User: How can a nanobody grip a largely helical surface that mixes charged and greasy side chains, when either kind can be costly in the wrong company? The target is the high affinity nerve growth factor receptor from Araneoidea, possibly just one domain of it.

Target sequence: MLPIRWMAPESITYGKFSLESDVWAYGVVLWEIFTLGKQPYYGHSNDEVVKLILQGILLSPPENSPPFICALMAGCWKTEVKDRFTFPEVYDMISPHIPDSRLVATPSQEDSDLRMDNENYLLPTGVTVLT

Starting nanobody: QVQLQESGGGLVQAGGSLRLSCAASGSISSNYAMTWYRQAPGKQREWVATMTSSGKINYASSVEGRFTLSRDNAKNTVYLQMNSLKPEDTAVYYCNLRQGDRSYWGQGTQVTVSS

A model of the two together, with the target as the first chain:
């Protein structure tokens, strides 16, 4: 059973599985996260999904997705591999939104205590995340 | 270590332009990513634009077509050219630089757009 709904166009057409097709699949997983677990292409048969993917008809980012998430999905779902995001580029898009990747980043120790703030994963003065 | 200093903020009338600079000093590699954020009083911080380490540029839809990122590698400086400014663009603008596992933040520069 092939995971058609997560497959890049080149995987469907030529059976090619690569880092580039993994980026496409990552985009679909990201879509599932921001839809809280909806099935990709819900209401379509597998045969219909193959046609949609090969025609360049993409999943829509969920309503109220953060703008950088919308940009990530669009970059992951480029039909041409040369135009598609690489995983280093995906990481570059995501990492500034992670509040503190270690204890190294913040010059202020103000948040040394137990302050947690969900959107401040994006702020320099946000919570210090223990990692 | 890397330190960032934003500059170029100020007061401008709607429809005007500003250019923000994020100057990096210290141990800078040639492979860094740079992101601009903004935060208005009482609101959540908003992603504005990112230049990836490979040089790809992405913008939030709210600023696309009006804002332009560019980089001067000789000066280790990234610029945010902001045109057709609206009162909704009023915020403190922060830059973030990432290289390797390390992330660095500036202190921010105020942009105020009067109607």
């Amino acid at each position: 059973m092939l995971p058609i709904r997560w497959m890049a166009p080149e995987s469907i057409t030529y059976g090619k599985f690569s880092l580039e097709s993994d980026v496409w699949a990552y985009g679909v997983v990201l879509w599932e996260i921001f839809t809280l677990g909806k099935q990709p292409y819900y209401g379509h048969s597998n045969d219909e999904v193959v046609k949609l993917i090969l025609q360049g008809i993409l999943l829509s980012p969920p309503e109220n997705s953060p703008p950088f998430i919308c940009a990530l999905m669009a970059g992951c779902w480029k039909t041409e591999v040369k135009d598609r995001f690489t995983f280093p580029e995906v990481y570059d898009m995501i990492s500034p939104h992670i509040p503190d990747s270690r204890l190294v980043a913040t010059p202020s120790q103000e948040d040394s205590d137990l302050r947690m703030d969900n959107e401040n994963y994006l702020l320099p003065t946000g919570v210090t995340v223990l990692t | 270590q890397v330190q960032l200093q934003e500059s170029g903020g100020g007061l401008v009338q709607a429809g005007g332009s500003l250019r923000l600079s994020c100057a990096a000093s210290g141990s800078i590699s040639s492979n860094y990513a740079m992101t601009w954020y903004r935060q208005a009083p009482g609101k959540q911080r908003e992603w504005v634009a990112t230049m990836t380490s490979s040089g790809k540029i992405n913008y939030a839809s709210s600023v696309e077509g009006r804002f332009t990122l560019s980089r001067d590698n000789a000066k280790n400086t990234v610029y945010l050219q902001m045109n057709s400014l609206k009162p909704e663009d009023t915020a403190v603008y922060y830059c973030n630089l990432r290289q390797g596992d390390r992330s660095y933040w500036g202190q921010g520069t105020q942009v105020t757009v009067s109607s």

Expert: It needs to cover nonpolar surface while giving buried polar groups a partner. The starting design has no reliably predicted placement on the target. However believable they seem, the structures and binding effects here are computed, not measured. Numbering runs sequentially along each chain, not by an antibody scheme. Each step makes one substitution in the incumbent, the best binder so far.

User: What does threonine 50 to valine do in CDR2?

Expert: It scores below the starting design, which remains the incumbent. A methyl replaces a hydroxyl, but neither version docks convincingly, so contacts cannot explain the drop.

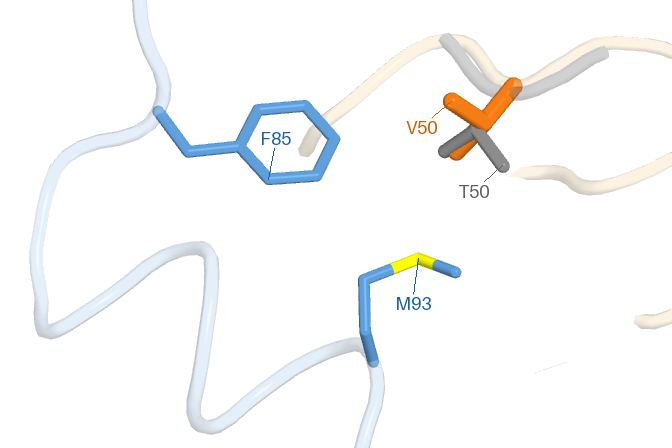
Threonine 50 to valine near target Phe85 and Met93, with the old binder laid onto the new pose, the old side chain gray, the new one orange and target residues blue. Dashes in these pictures mark polar contacts in a single prediction; the text follows the consensus of the predictions, so the two can differ.

User: And serine 54 to aspartate, in the same loop?

Expert: This also scores below the incumbent and is dropped. It adds a negative charge, but the placement stays uncertain, so no target residue can be blamed.

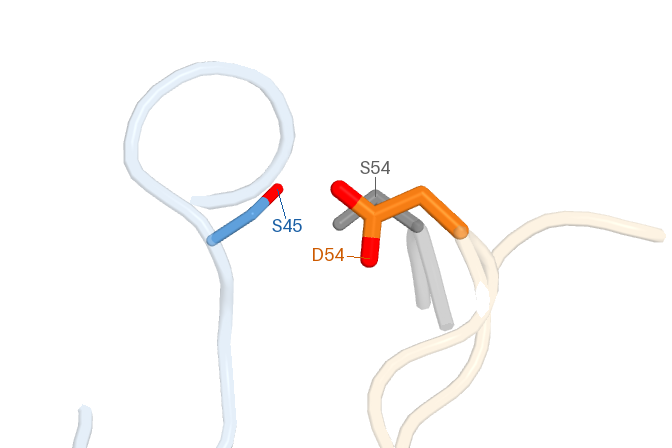
Serine 54 to aspartate near target Ser45, with the old binder laid onto the new pose.

User: What about asparagine 58 to valine, also in CDR2?

Expert: It scores far above the start and becomes the incumbent. A credible pose appears, with Val58 resting against target Phe85 and Met93. Those nonpolar side chains probably suit a small hydrocarbon better than an amide that must give up its water.

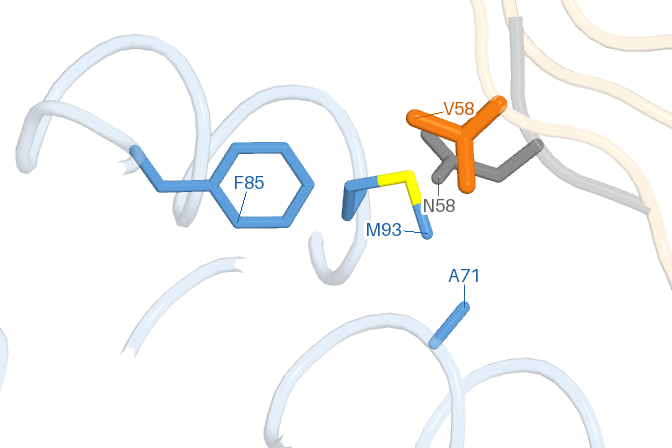
Asparagine 58 to valine, with target Ala71, Phe85 and Met93.

User: How does valine 58 to tryptophan fare?

Expert: Far below the incumbent, so valine stays. The pose moves, and the indole keeps target Phe85 but trades Met93 for Ala74 and Gly75. The ring seems too large to sit where valine does.

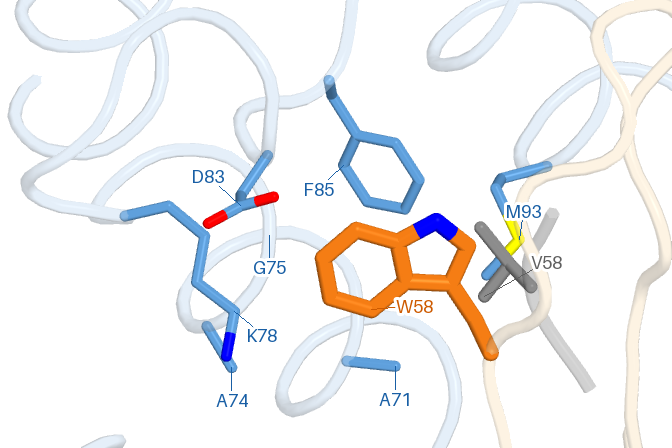
Valine 58 to tryptophan, with target Ala74, Gly75, Phe85 and Met93.

User: In CDR3, what happens with arginine 98 to lysine?

Expert: It scores level with the incumbent and is not adopted. Arginine hydrogen-bonds to target Tyr91 and Ser95, whereas lysine only leans on them. The pose adjusts, and binder Asn96 meets target Pro96. Either those bonds contribute little or the new packing offsets their loss.

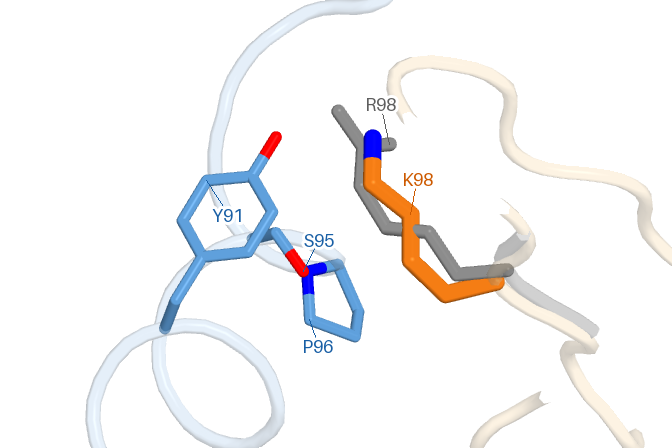
Arginine 98 to lysine, with target Tyr91, Ser95 and Pro96.

User: And lysine 56 to arginine, in CDR2?

Expert: That scores above the incumbent and replaces it. Lysine already lies against target Phe85 and Glu89 and forms a salt bridge with the latter. In a shifted pose, arginine keeps all this and adds hydrogen bonds to the backbone of target Asp83 and Arg84. Its broad guanidinium group can serve several acceptors at once, which probably explains the gain.

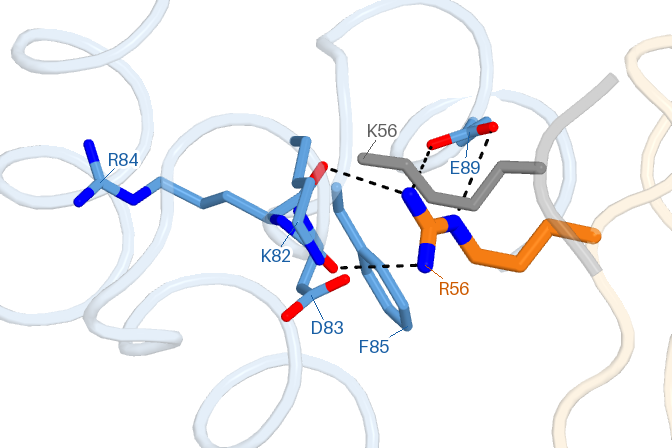
Lysine 56 to arginine, with target Asp83, Arg84, Phe85 and Glu89.

User: What comes of arginine 56 to tyrosine?

Expert: The design scores far below the incumbent and loses its dependable pose. Tyrosine could in principle stack on target Phe85, but it cannot supply the salt bridge to Glu89.

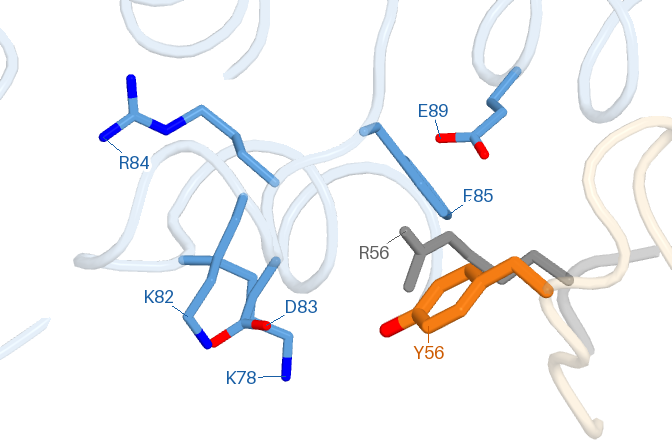
Arginine 56 to tyrosine, with target Asp83, Arg84, Phe85 and Glu89.

User: How about arginine 56 to glutamate?

Expert: Again the score falls far below the incumbent's, with no trustworthy placement. A carboxylate here would probably repel target Glu89, and it cannot donate hydrogen bonds to the backbone. Arg56 stays.

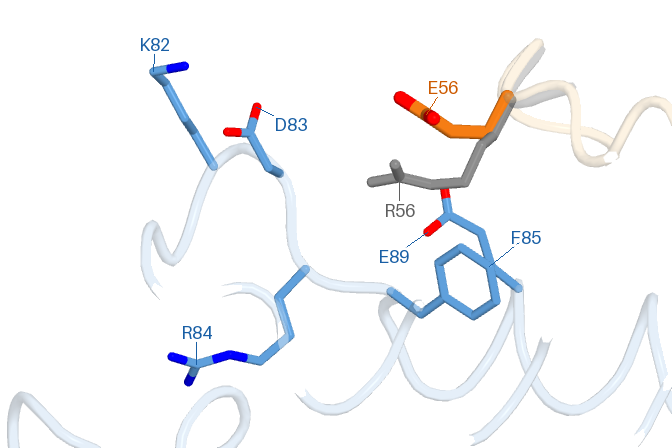
Arginine 56 to glutamate, laid onto the earlier design's pose, with target Asp83, Arg84, Phe85 and Glu89.

User: What does valine 58 to arginine give?

Expert: A score far below the incumbent's, so it is discarded. Valine's packing with target Phe85 and Met93 gives way to uncertain docking. A long, charged side chain is likely a poor match for that greasy spot.

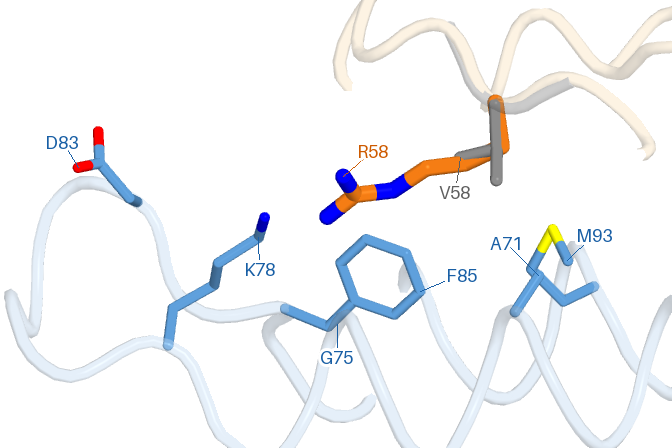
Valine 58 to arginine, laid onto the earlier design's pose, with target Ala71, Phe85 and Met93.

User: And serine 103 to glutamine, in CDR3?

Expert: The two score about the same, and serine stays. Serine has no consistent partner, while glutamine, in an altered pose, hydrogen-bonds to the backbone of target Ile98 and touches Asp100. These contacts may merely replace equally good ones with water.

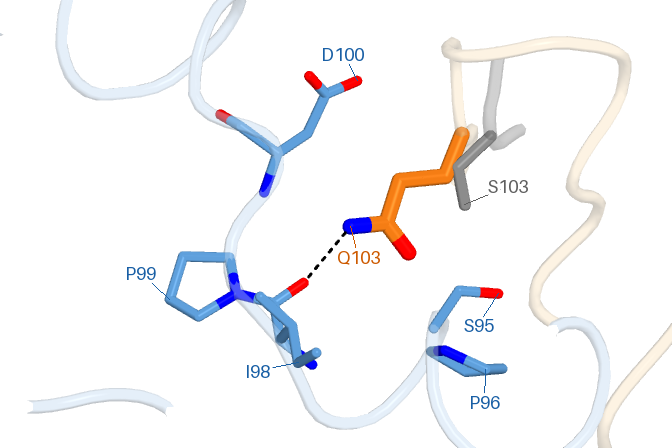
Serine 103 to glutamine, with target Ile98 and Asp100.

User: What is the effect of threonine 52 to isoleucine, in CDR2?

Expert: It scores far below the incumbent and is set aside. Threonine sits against target Glu89 and Asp92. Isoleucine also reaches Phe85 and Met93, but the pose shifts and binder Arg56 loses its packing against Glu89. The extra bulk may disturb that neighbor, and hydrocarbon probably suits the acids less well than a hydroxyl.

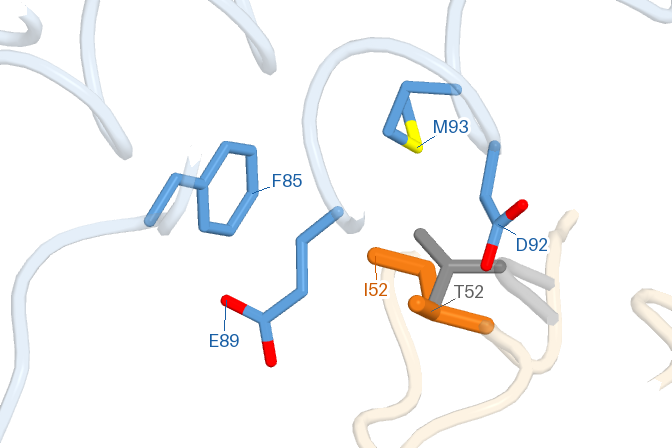
Threonine 52 to isoleucine, with target Phe85, Glu89, Asp92 and Met93.

User: In CDR1, what about alanine 33 to proline?

Expert: Proline scores above alanine and is carried forward. Both touch target Asp92, but the binder resettles. Its Thr35 now meets target Pro96, and its Arg98 swaps hydrogen bonds with the side chains of target Tyr91 and Ser95 for bonding to the Ser95 backbone. Proline may stiffen the loop in a useful shape, though its own contact doesn't explain the gain.

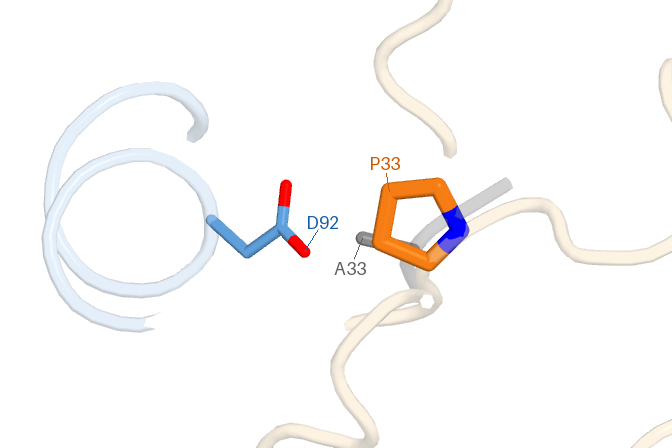
Alanine 33 to proline beside target Asp92, with the old binder laid onto the new pose.

User: What does valine 58 to asparagine do in this background?

Expert: The reversion scores far below the incumbent, so Val58 remains. Asparagine touches the same target residues, Phe85 and Met93. That points to polarity as the cost, since neither is a good hydrogen-bond partner for an amide.

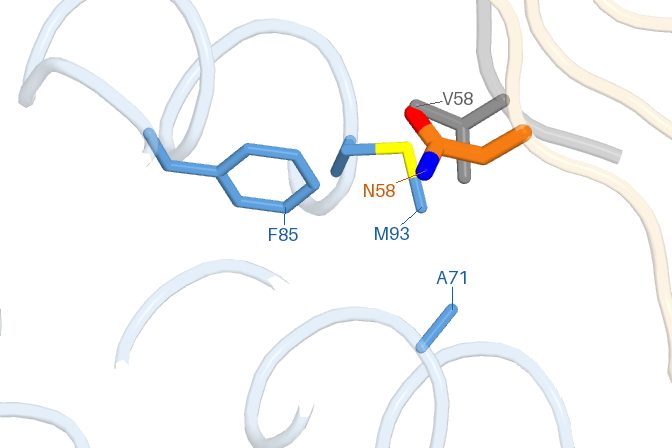
Valine 58 to asparagine, with target Ala71, Phe85 and Met93.

User: And arginine 56 to glycine?

Expert: Glycine lands far below the incumbent. It only grazes target Glu89, and the salt bridge, backbone hydrogen bonds and Phe85 packing vanish. Binder Ser54 also stops packing against Glu89, suggesting that arginine helps seat the surrounding loop.

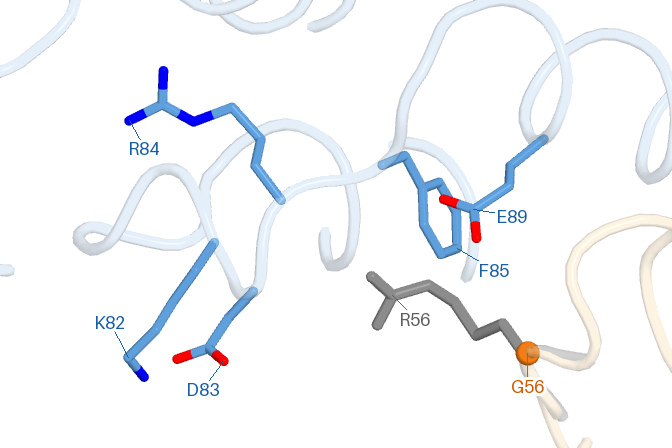
Arginine 56 to glycine, with target Asp83, Arg84, Phe85 and Glu89.

User: How does arginine 56 to serine compare?

Expert: It too scores far below the incumbent, which keeps Arg56. Serine hydrogen-bonds to target Glu89 but misses Phe85 and the backbone of Asp83 and Arg84. A short, neutral donor apparently cannot replace both reach and charge.

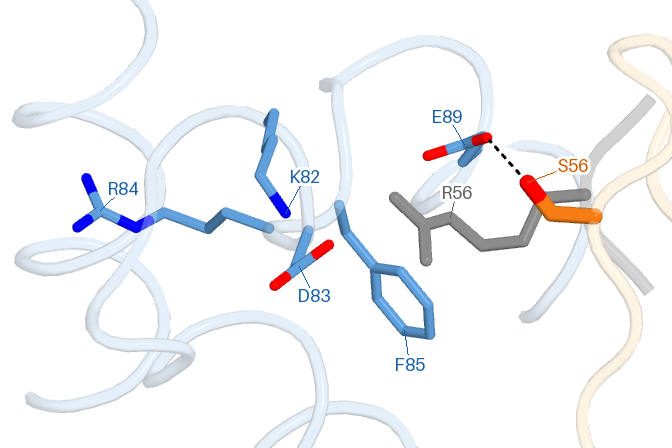
Arginine 56 to serine, with target Asp83, Arg84, Phe85 and Glu89.

User: With Pro33 in the binder, what does serine 103 to glutamine do?

Expert: It scores roughly even with the incumbent and is again left out. Serine just brushes target Asp100, while glutamine bonds to the backbone of target Ser95 and Ile98. Added hydrogen bonds here still bring no clear predicted benefit.

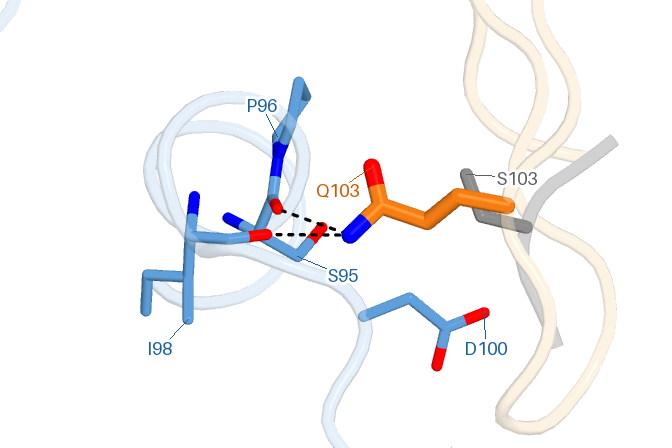
Serine 103 to glutamine, with target Ser95, Ile98 and Asp100.

User: And tyrosine 104 to phenylalanine, in CDR3?

Expert: The score is essentially unchanged, and tyrosine stays. Neither ring makes lasting contact with the target. Binder Arg98 loses its hydrogen bond to the target's Ser95 backbone, apparently at little cost.

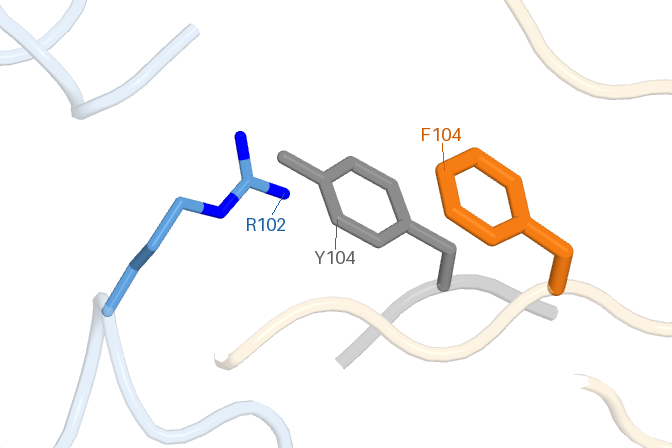
Tyrosine 104 to phenylalanine, with target Arg102.

User: Which design comes out best overall?

Expert: The one combining asparagine 58 to valine, lysine 56 to arginine and alanine 33 to proline. It scores far above the start and has a confidently predicted interface.

Final nanobody: QVQLQESGGGLVQAGGSLRLSCAASGSISSNYPMTWYRQAPGKQREWVATMTSSGRIVYASSVEGRFTLSRDNAKNTVYLQMNSLKPEDTAVYYCNLRQGDRSYWGQGTQVTVSS

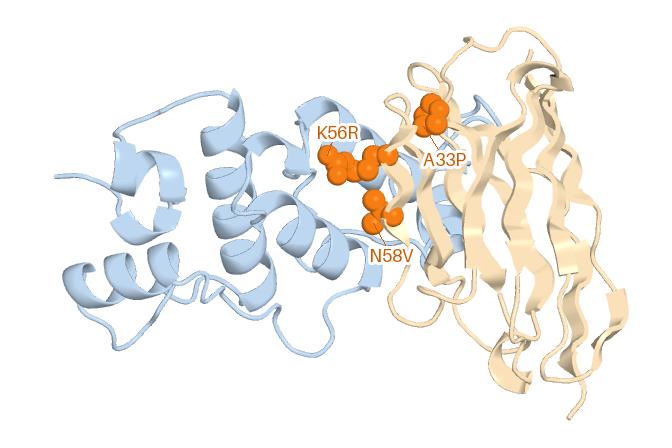
The final complex, with the target pale blue, the binder pale orange and side chains that differ from the start as orange spheres.

User: So what does this target want from a binder?

Expert: The predictions favor two CDR2 anchors. Position 58 needs a compact nonpolar side chain, here valine, against target Phe85 and Met93. Position 56 needs a long positive one, preferably arginine, to pair with target Glu89 and reach the backbone of Asp83 and Arg84. Small polar residues surround them: binder Thr52, Ser53 and Ser54 meet target Glu89 and Asp92, and binder Thr50 touches Met93. In CDR1, proline is favored over alanine at 33.

The framework contributes too, though these steps leave it untested. Binder Trp47 covers target Pro67, Phe68, Ala71, Met93 and His97, while binder Tyr37 packs and hydrogen-bonds with target Pro96 and His97. CDR3 tolerates the substitutions tried at 98, 103 and 104 without gaining from them.

The predictions argue against bulky, polar or charged residues at 58, against short, aromatic or acidic ones at 56, and against a larger hydrophobic side chain at 52, even when it touches more of the target.